The target was a bacterial protein containing an HPt (histidine phosphotransfer) domain, a helical module known from phosphorelay signalling. Its binding site spanned neighbouring helices and a short loop, with hydrophobic side chains bordered by polar and charged ones.

Target sequence: MTEAYRQELKSYLFSRFNLSDEQMNRMLPELLATLGRYMTNLEEKLKEGDLEQLGRAGHTMKGALLNLGLSQCAEIAYQIEIKGKSGAVDADFTGMVDSMRRLIDNYLE

The starting design was an 81-residue minibinder: QLSPSSRRALIRILQAMLRSGGSSKEIKRRVMDALRKFKKENPNSVKLSIFRAMIQAVDDDDDDDDDIYDLIDFILSILTQ

A model of the two together, with the target as the first chain:
Amino acid sequence: MTEAYRQELKSYLFSRFNLSDEQMNRMLPELLATLGRYMTNLEEKLKEGDLEQLGRAGHTMKGALLNLGLSQCAEIAYQIEIKGKSGAVDADFTGMVDSMRRLIDNYLE
Amino acid sequence: QLSPSSRRALIRILQAMLRSGGSSKEIKRRVMDALRKFKKENPNSVKLSIFRAMIQAVDDDDDDDDDIYDLIDFILSILTQ
């Protein structure tokens, strides 16, 4: 299962950036490590409770996810961004961040 | 591989671009110029080839200037880990 998710990333990087298999294998761990750090930061901002900062973390995550071709995950990050920046206190940020973690973990494992 | 001195210099230049701001077209041009310089000094760098391809793909005709700044921030995160 994890191999299928990582092959998805490799296929996107090849189609968009024309990277060789060797180049993708060399860079993929670093790209995933960066994604993991962004996910951890998102969870930290959720715990801190500052909606403005959570929204900014969502924006950063959205940008990274779009650069990796993960459009479905990027939509969740976009919702965190816009609701966080607007101060939507009634939004289920915990649910959105937890959903993101579950999806991201498919690539990180 | 990217030499340690080139890596540090590229980090400093990209950080300065984030601080300075500017239009997407200007920032894209400046980043591409910097990447071209560092590619000449590090011709076999896989990271630089990938960064150039990613920056080249950014649409700088859009009023959404966040795309180029988001990508620069992502590149910085990769360089600083």

Every structure and outcome here came from a model's prediction of the interface, and none from a lab experiment.

The binder met the target mainly through its third and fourth helices. Helix 3 lay across the target's Phe17, Leu19 and Met27, while helix 4 reached Leu31, Thr34, Arg37 and Tyr38. Each mutant was built on the best design so far, the current lead, and compared with it. All mutations were in the binder.

The first mutant, p.Asp67Arg, replaced a helix 4 aspartate that had no lasting contact with the target. It was predicted to improve binding and became the current lead. The new arginine sat near the target's Arg16, normally an unfavourable pairing, and the binder's Ala57 gained a backbone hydrogen bond to that same target residue. The arginine's own contacts did not explain the gain, though shortening the binder's long run of aspartates may have eased internal repulsion.

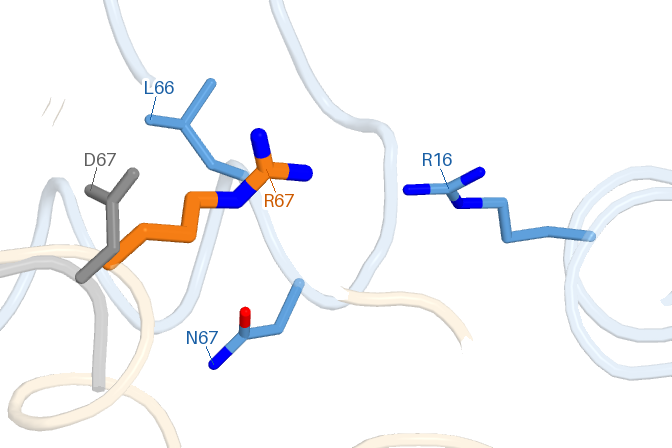
Close-up of p.Asp67Arg, with the old side chain in gray, the new one in orange and the target's Arg16, Leu66 and Asn67 in blue. Throughout, dashed lines are the polar contacts of just the one model drawn; only those that persist from model to model count as bonds in the text.

On helix 3, p.Ala53Lys changed a residue that only grazed the target's Phe17 and Leu19. Predicted binding was much stronger, and the lysine was carried forward. It packed against the target's Leu19 and Gln23 and formed hydrogen bonds to Gln23 and the backbone of Asn18. Lysine probably suited this spot because its long hydrocarbon stem could cover a leucine while its amino group reached polar partners.

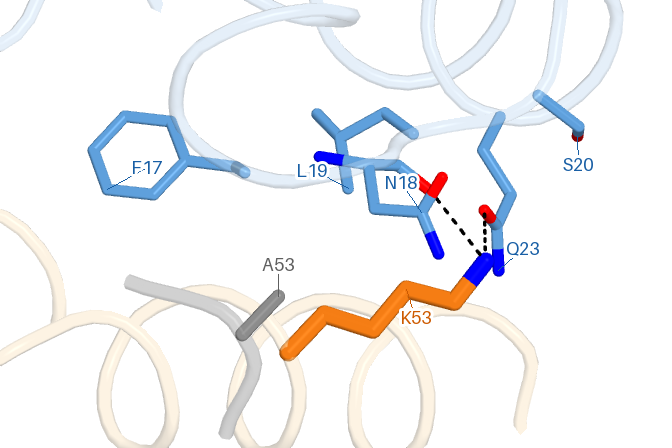
The p.Ala53Lys site with target residues Phe17, Asn18, Leu19 and Gln23.

One turn along, p.Ala57Ile altered the alanine that rested on the target's Phe17 and made the backbone hydrogen bond to Arg16. This was predicted to impair binding severely. Isoleucine packed against both target residues, but the hydrogen bond disappeared. A branched side chain may have prevented the close approach that alanine allowed.

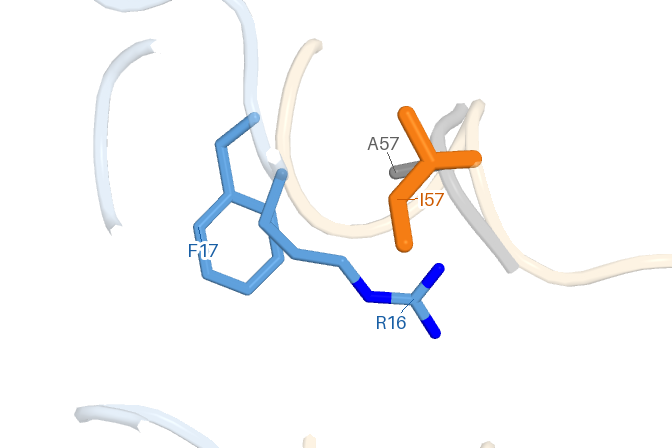
The p.Ala57Ile site beside the target's Arg16 and Phe17.

The next mutant combined p.Met54His, p.Val58Glu and p.Asp73Ile. The binder's Met54 had packed on the target's Phe17, while its Val58 and Asp73 had only brushed Arg16 and Tyr38, respectively. Predicted binding was far weaker, and the model could not place the binder reliably. A polar histidine against Phe17 was one plausible cause, but the mutations could not be judged separately.

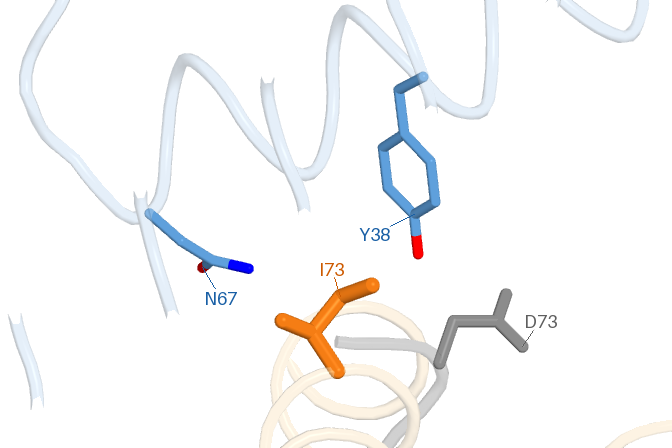
Close-up of p.Asp73Ile near the target's Tyr38 and Asn67, with the mutant overlaid on the earlier design's pose.

With p.Leu71Lys, the change fell on a helix 4 leucine that also lay against the target's Phe17. Predicted binding weakened sharply. The lysine formed a hydrogen bond to the target's Asn67 but no longer packed on Phe17, and the binder's Lys53 lost its packing on Gln23. The new polar contact was apparently a poor trade for hydrophobic cover over an aromatic ring.

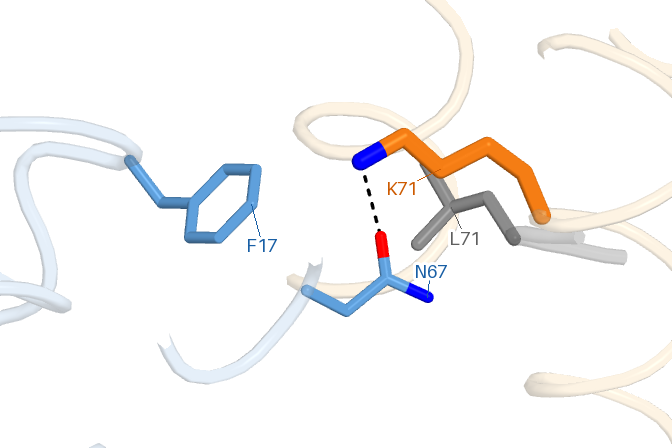
The p.Leu71Lys site with the target's Phe17 and Asn67.

At the binder's C-terminus, p.Gln81Ala removed a glutamine that hydrogen-bonded to the target's Arg37 and the backbone of Glu30, and also packed on Arg37. Predicted binding was essentially unchanged, so the current lead stayed in place. Alanine kept only a faint contact with Arg37. Hydrogen bonds at a flexible chain end may be worth little, since water can satisfy the same groups.

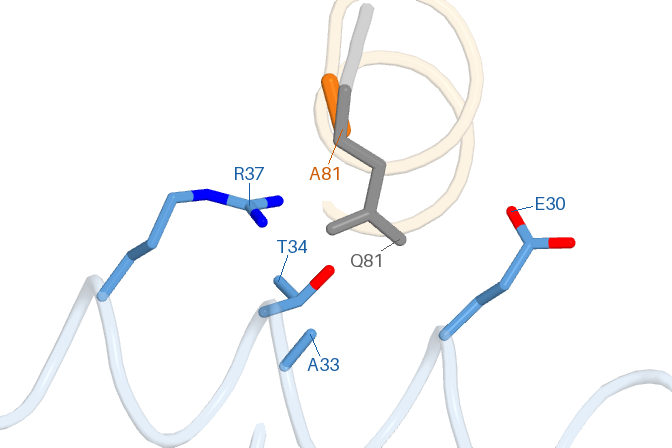
Close-up of p.Gln81Ala with target residues Glu30, Thr34 and Arg37.

The mutation p.Phe74Ala took a large ring out of helix 4, where it had touched the target's Leu31, Thr34, Ala64, Asn67 and Leu68. It was predicted to improve binding, and this mutant became the current lead. Alanine hardly reached the target's Leu31 and Asn67, but other binder residues made new contacts: Ile50 packed on Arg26, Ser77 packed on Thr34, and Asp70 gained a backbone hydrogen bond to Asn67. For all its contacts, the ring may have been a wedge that kept the surrounding surfaces from settling together.

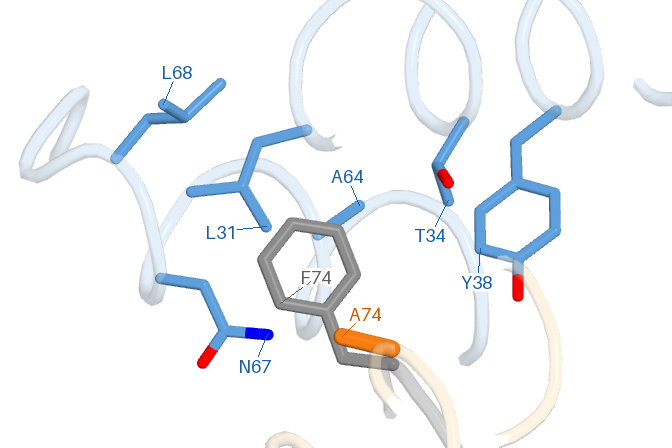
The p.Phe74Ala site among the target's Leu31, Thr34, Tyr38, Ala64, Asn67 and Leu68.

Back on helix 3, p.Lys53Asn replaced the lysine that engaged the target's Asn18, Leu19 and Gln23. Predicted binding was much weaker. Asparagine still packed on Leu19 but lost the hydrogen bonds and the packing on Gln23. Like the original alanine, it was probably too short, suggesting that this position needed reach as well as polarity.

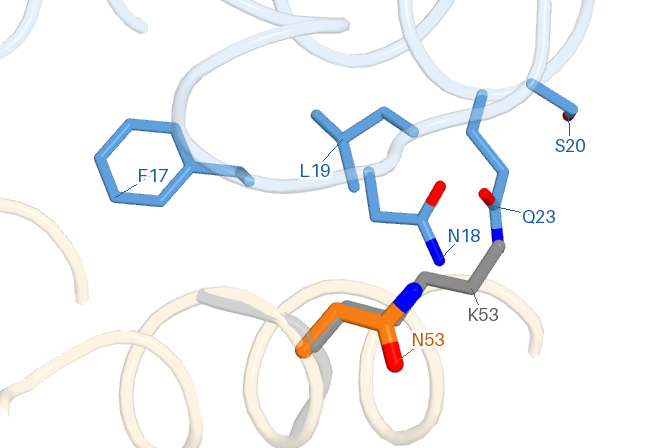
Close-up of p.Lys53Asn with the target's Asn18, Leu19 and Gln23.

Then p.Leu71Glu put an acidic residue in place of the binder leucine lying on the target's Phe17. This was predicted to impair binding greatly, and no dependable pose emerged. With both charges now faring badly here, the likely lesson was that the position needed a hydrophobic side chain.

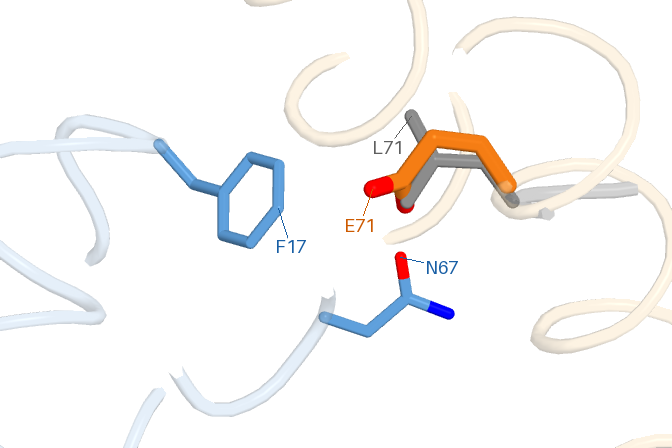
The p.Leu71Glu site near the target's Phe17 and Asn67, with the mutant superimposed on the earlier design's pose.

Another mutant brought together p.Val46Thr, p.Asp66Glu and p.Gln81Ala. The binder's Val46 had lightly touched the target's Arg26, its Asp66 had skimmed His59 and Lys62, and its Gln81 had packed on and hydrogen-bonded to Arg37. Predicted binding was stronger, and all three mutations entered the current lead.

Threonine packed on the target's Arg26, the longer glutamate reached His59 with a hydrogen bond, and alanine again left Arg37 almost untouched. Elsewhere, the binder's Met54 gained packing on Leu31 and its Asp73 a backbone hydrogen bond to Tyr38. Since p.Gln81Ala had been neutral alone in an earlier design, the other two mutations were likelier contributors, but neither was tested by itself.

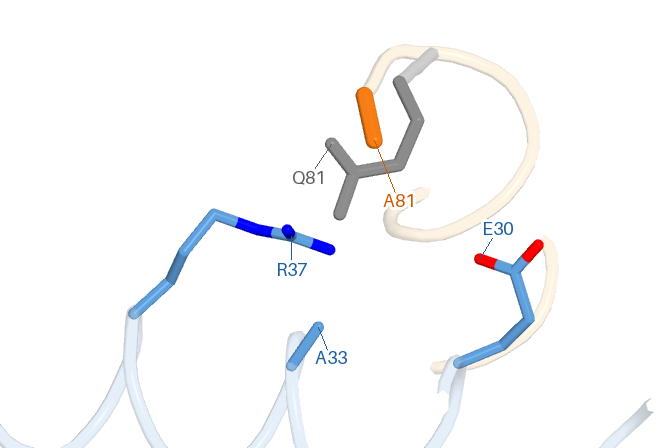
Close-up of p.Gln81Ala with target residues Glu30, Ala33 and Arg37.

In p.Ser49Ala, the mutation fell on a helix 3 serine with no stable target contact. Predicted binding stayed about the same, and the change was not kept. Alanine made no stable contact either, as expected for a position outside the interface.

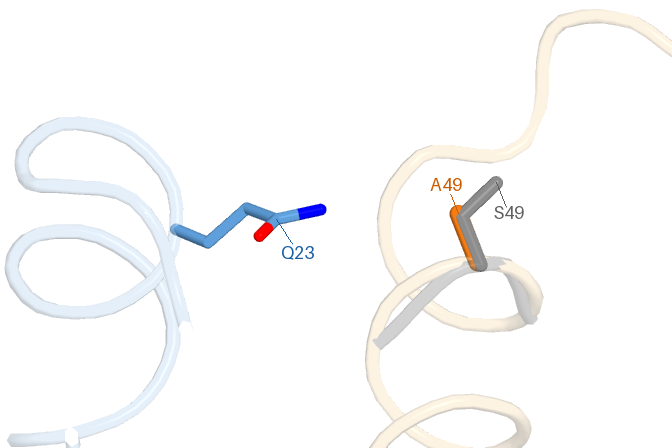
The p.Ser49Ala site and the target's Gln23.

The combination of p.Val58Ile, p.Ala74Phe and p.Ser77Asp came next. The binder's Val58 had grazed the target's Arg16, and its Ala74 had sat loosely by Leu31, Thr34, Tyr38 and Asn67. Its Ser77 had hydrogen-bonded to Thr34 and Arg37 and packed on Thr34. Together, the mutations were predicted to impair binding.

Isoleucine added little contact, phenylalanine packed into the target's Leu31 patch again, and aspartate exchanged Thr34 for Tyr38 while keeping a backbone hydrogen bond to Arg37. The binder lost the packing of Ile50 on Arg26 and Met54 on Leu31, along with Glu66's hydrogen bond to His59. The ring was a suspect, though this mutant did not isolate it.

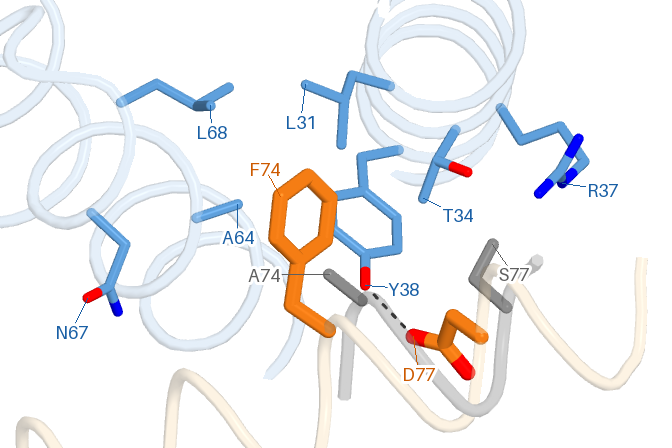
Close-up of p.Ala74Phe and p.Ser77Asp with the target's Leu31, Thr34, Arg37 and Tyr38.

Made alone, p.Ala74Phe replaced that same loosely contacting alanine on helix 4. Predicted binding was weaker. The ring regained its original target partners, but helix 3 of the binder gave up packing: Ile50 with Arg26, Phe51 with Met27 and Met54 with Leu31. This supported the idea that bulk on one helix interfered with the seating of the other.

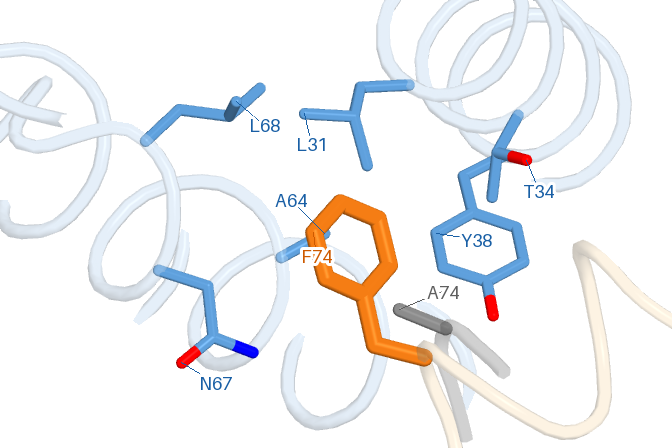
The p.Ala74Phe site with target residues Leu31, Thr34, Ala64, Asn67 and Leu68.

A further mutant joined p.Ile27Ala and p.Asp65Met to p.Ala74Phe. The binder's Ile27, on helix 2, and Asp65, on helix 4, had no persistent target contacts, and Ala74 had only light ones. Predicted binding fell steeply. The ring packed as before, and the binder's Ile50 and Met54 again lost Arg26 and Leu31, while Glu66 lost its hydrogen bond to His59. Neither of the other new residues engaged the target, so the larger drop may partly have reflected an effect on the binder's own fold.

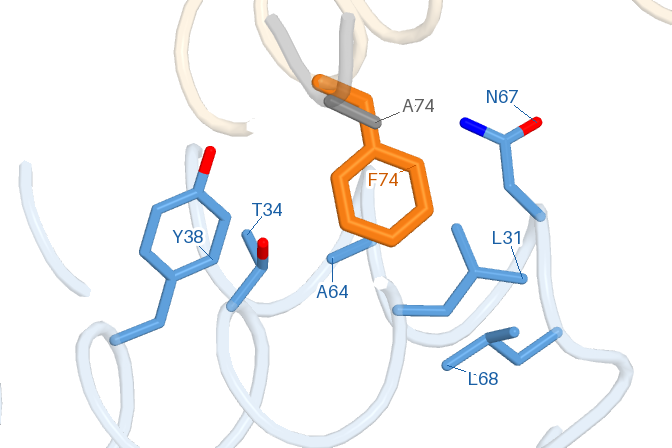
Close-up of p.Ala74Phe amid the target's Leu31, Thr34, Tyr38 and Leu68.

Along helix 4, p.Arg67Leu, p.Asp70Glu and p.Ser77His were introduced together. The binder's Arg67 had just brushed the target's Leu66, its Asp70 had packed on Gly63 with a backbone hydrogen bond to Asn67, and its Ser77 had engaged Thr34 and Arg37. This set was predicted to impair binding heavily.

Leucine packed on the target's Leu66, glutamate lay on Gly63 and Ala64 without the bond to Asn67, and histidine held Arg37 but lost Thr34. Hydrogen bonds from the binder's Glu66 to His59 and Asp73 to Tyr38 also vanished. Larger residues at positions 70 and 77 may have disturbed the helix's close fit, although no single mutation could be blamed.

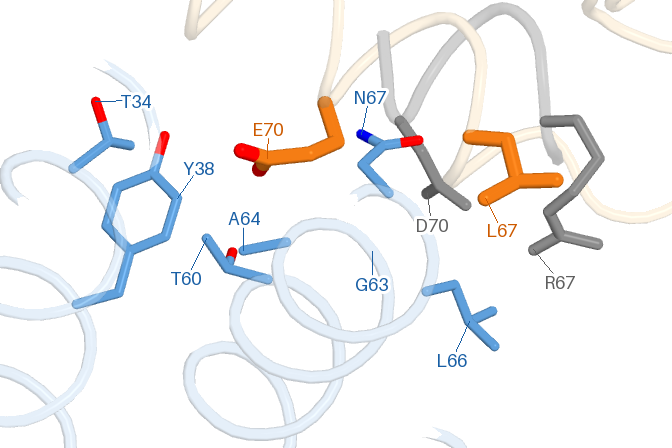
The p.Asp70Glu and p.Arg67Leu sites with the target's Gly63, Ala64, Leu66 and Asn67.

The mutation p.Ile50Met changed a helix 3 residue nestled among the target's Leu19, Gln23, Arg26 and Met27. Predicted binding was far weaker. Methionine lost Leu19 and the pose shifted, breaking the salt bridge between the binder's Lys47 and the target's Glu30, as well as backbone hydrogen bonds from helix 4. Hydrophobicity alone seemed insufficient here, and isoleucine's compact, branched shape probably helped position the binder.

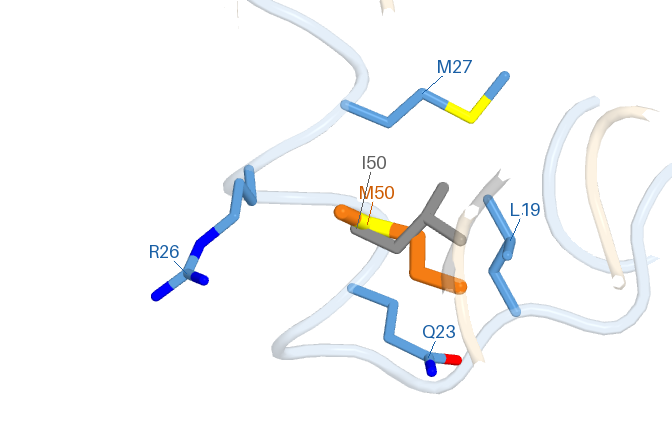
Close-up of p.Ile50Met with the target's Leu19, Gln23, Arg26 and Met27.

With p.Met54Trp, a large aromatic residue replaced the methionine that bridged the target's Phe17 and Leu31. The mutation was predicted to impair binding markedly, leaving the model unsure where the binder sat. A rigid indole probably could not fit a space that flexible methionine had filled.

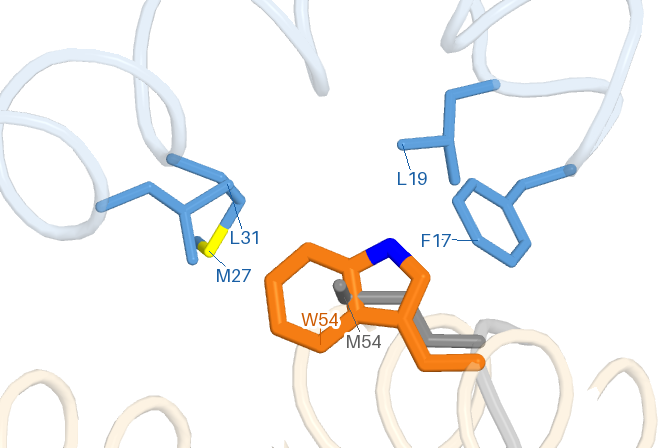
The p.Met54Trp site with target residues Phe17, Leu19, Met27 and Leu31.

One mutant carried p.Gln1Glu, p.Ile50Asn and p.Leu71Glu. The binder's Gln1 had only grazed the target's Arg26, whereas its Ile50 had packed on Leu19, Gln23, Arg26 and Met27, and its Leu71 on Phe17. Predicted binding was much weaker, with no trustworthy pose. Because p.Leu71Glu alone had already done this in an earlier design, the result said little about the other mutations.

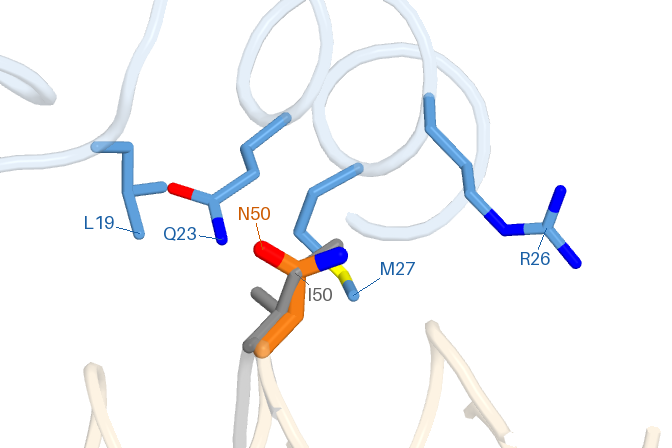
Close-up of p.Ile50Asn with the target's Leu19, Gln23, Arg26 and Met27, showing the mutant laid over the earlier design's pose.

The best design overall carried p.Val46Thr, p.Ala53Lys, p.Asp66Glu, p.Asp67Arg, p.Phe74Ala and p.Gln81Ala. Its predicted binding was far stronger than that of the starting design, and its interface was modelled with confidence.

Final sequence: QLSPSSRRALIRILQAMLRSGGSSKEIKRRVMDALRKFKKENPNSTKLSIFRKMIQAVDDDDDDDERIYDLIDAILSILTA

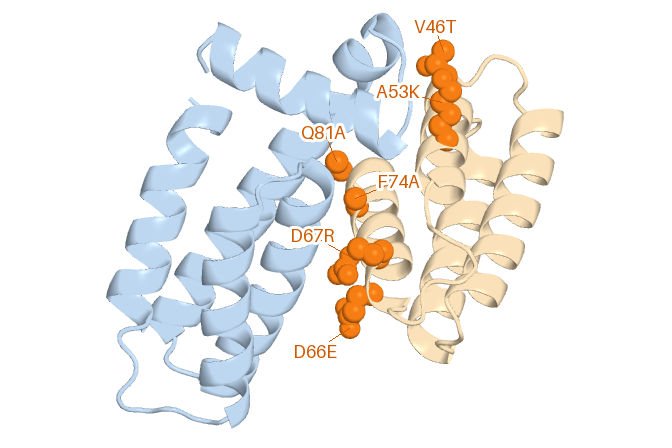
The whole final complex, with the target in pale blue, the binder in pale orange and the side chains that differ from the start as orange spheres.

For this target, the predictions favored a closely fitted hydrophobic centre: binder Ile50 against the target's Leu19 and Met27, Met54 between Phe17 and Leu31, and Leu71 on Phe17. Beside it, they favored a long side chain with a hydrogen-bond donor at position 53, where lysine reached the target's Asn18 backbone and Gln23. Binder positions 57 and 74 did best with alanine, apparently because small residues let the helices sit close.

Around that centre, the preferred design paired binder Lys47 with target Glu30, Glu66 with His59, and Ser77 with Thr34 and Arg37, though these pairings were not tested individually. Arginine was favored over aspartate at binder position 67, while alanine made little difference at 49 or 81. The changes to avoid, according to the predictions, were a charge at binder position 71, a short side chain at 53, methionine at 50, and extra bulk at 54, 57 or 74, even where that bulk made more contacts of its own.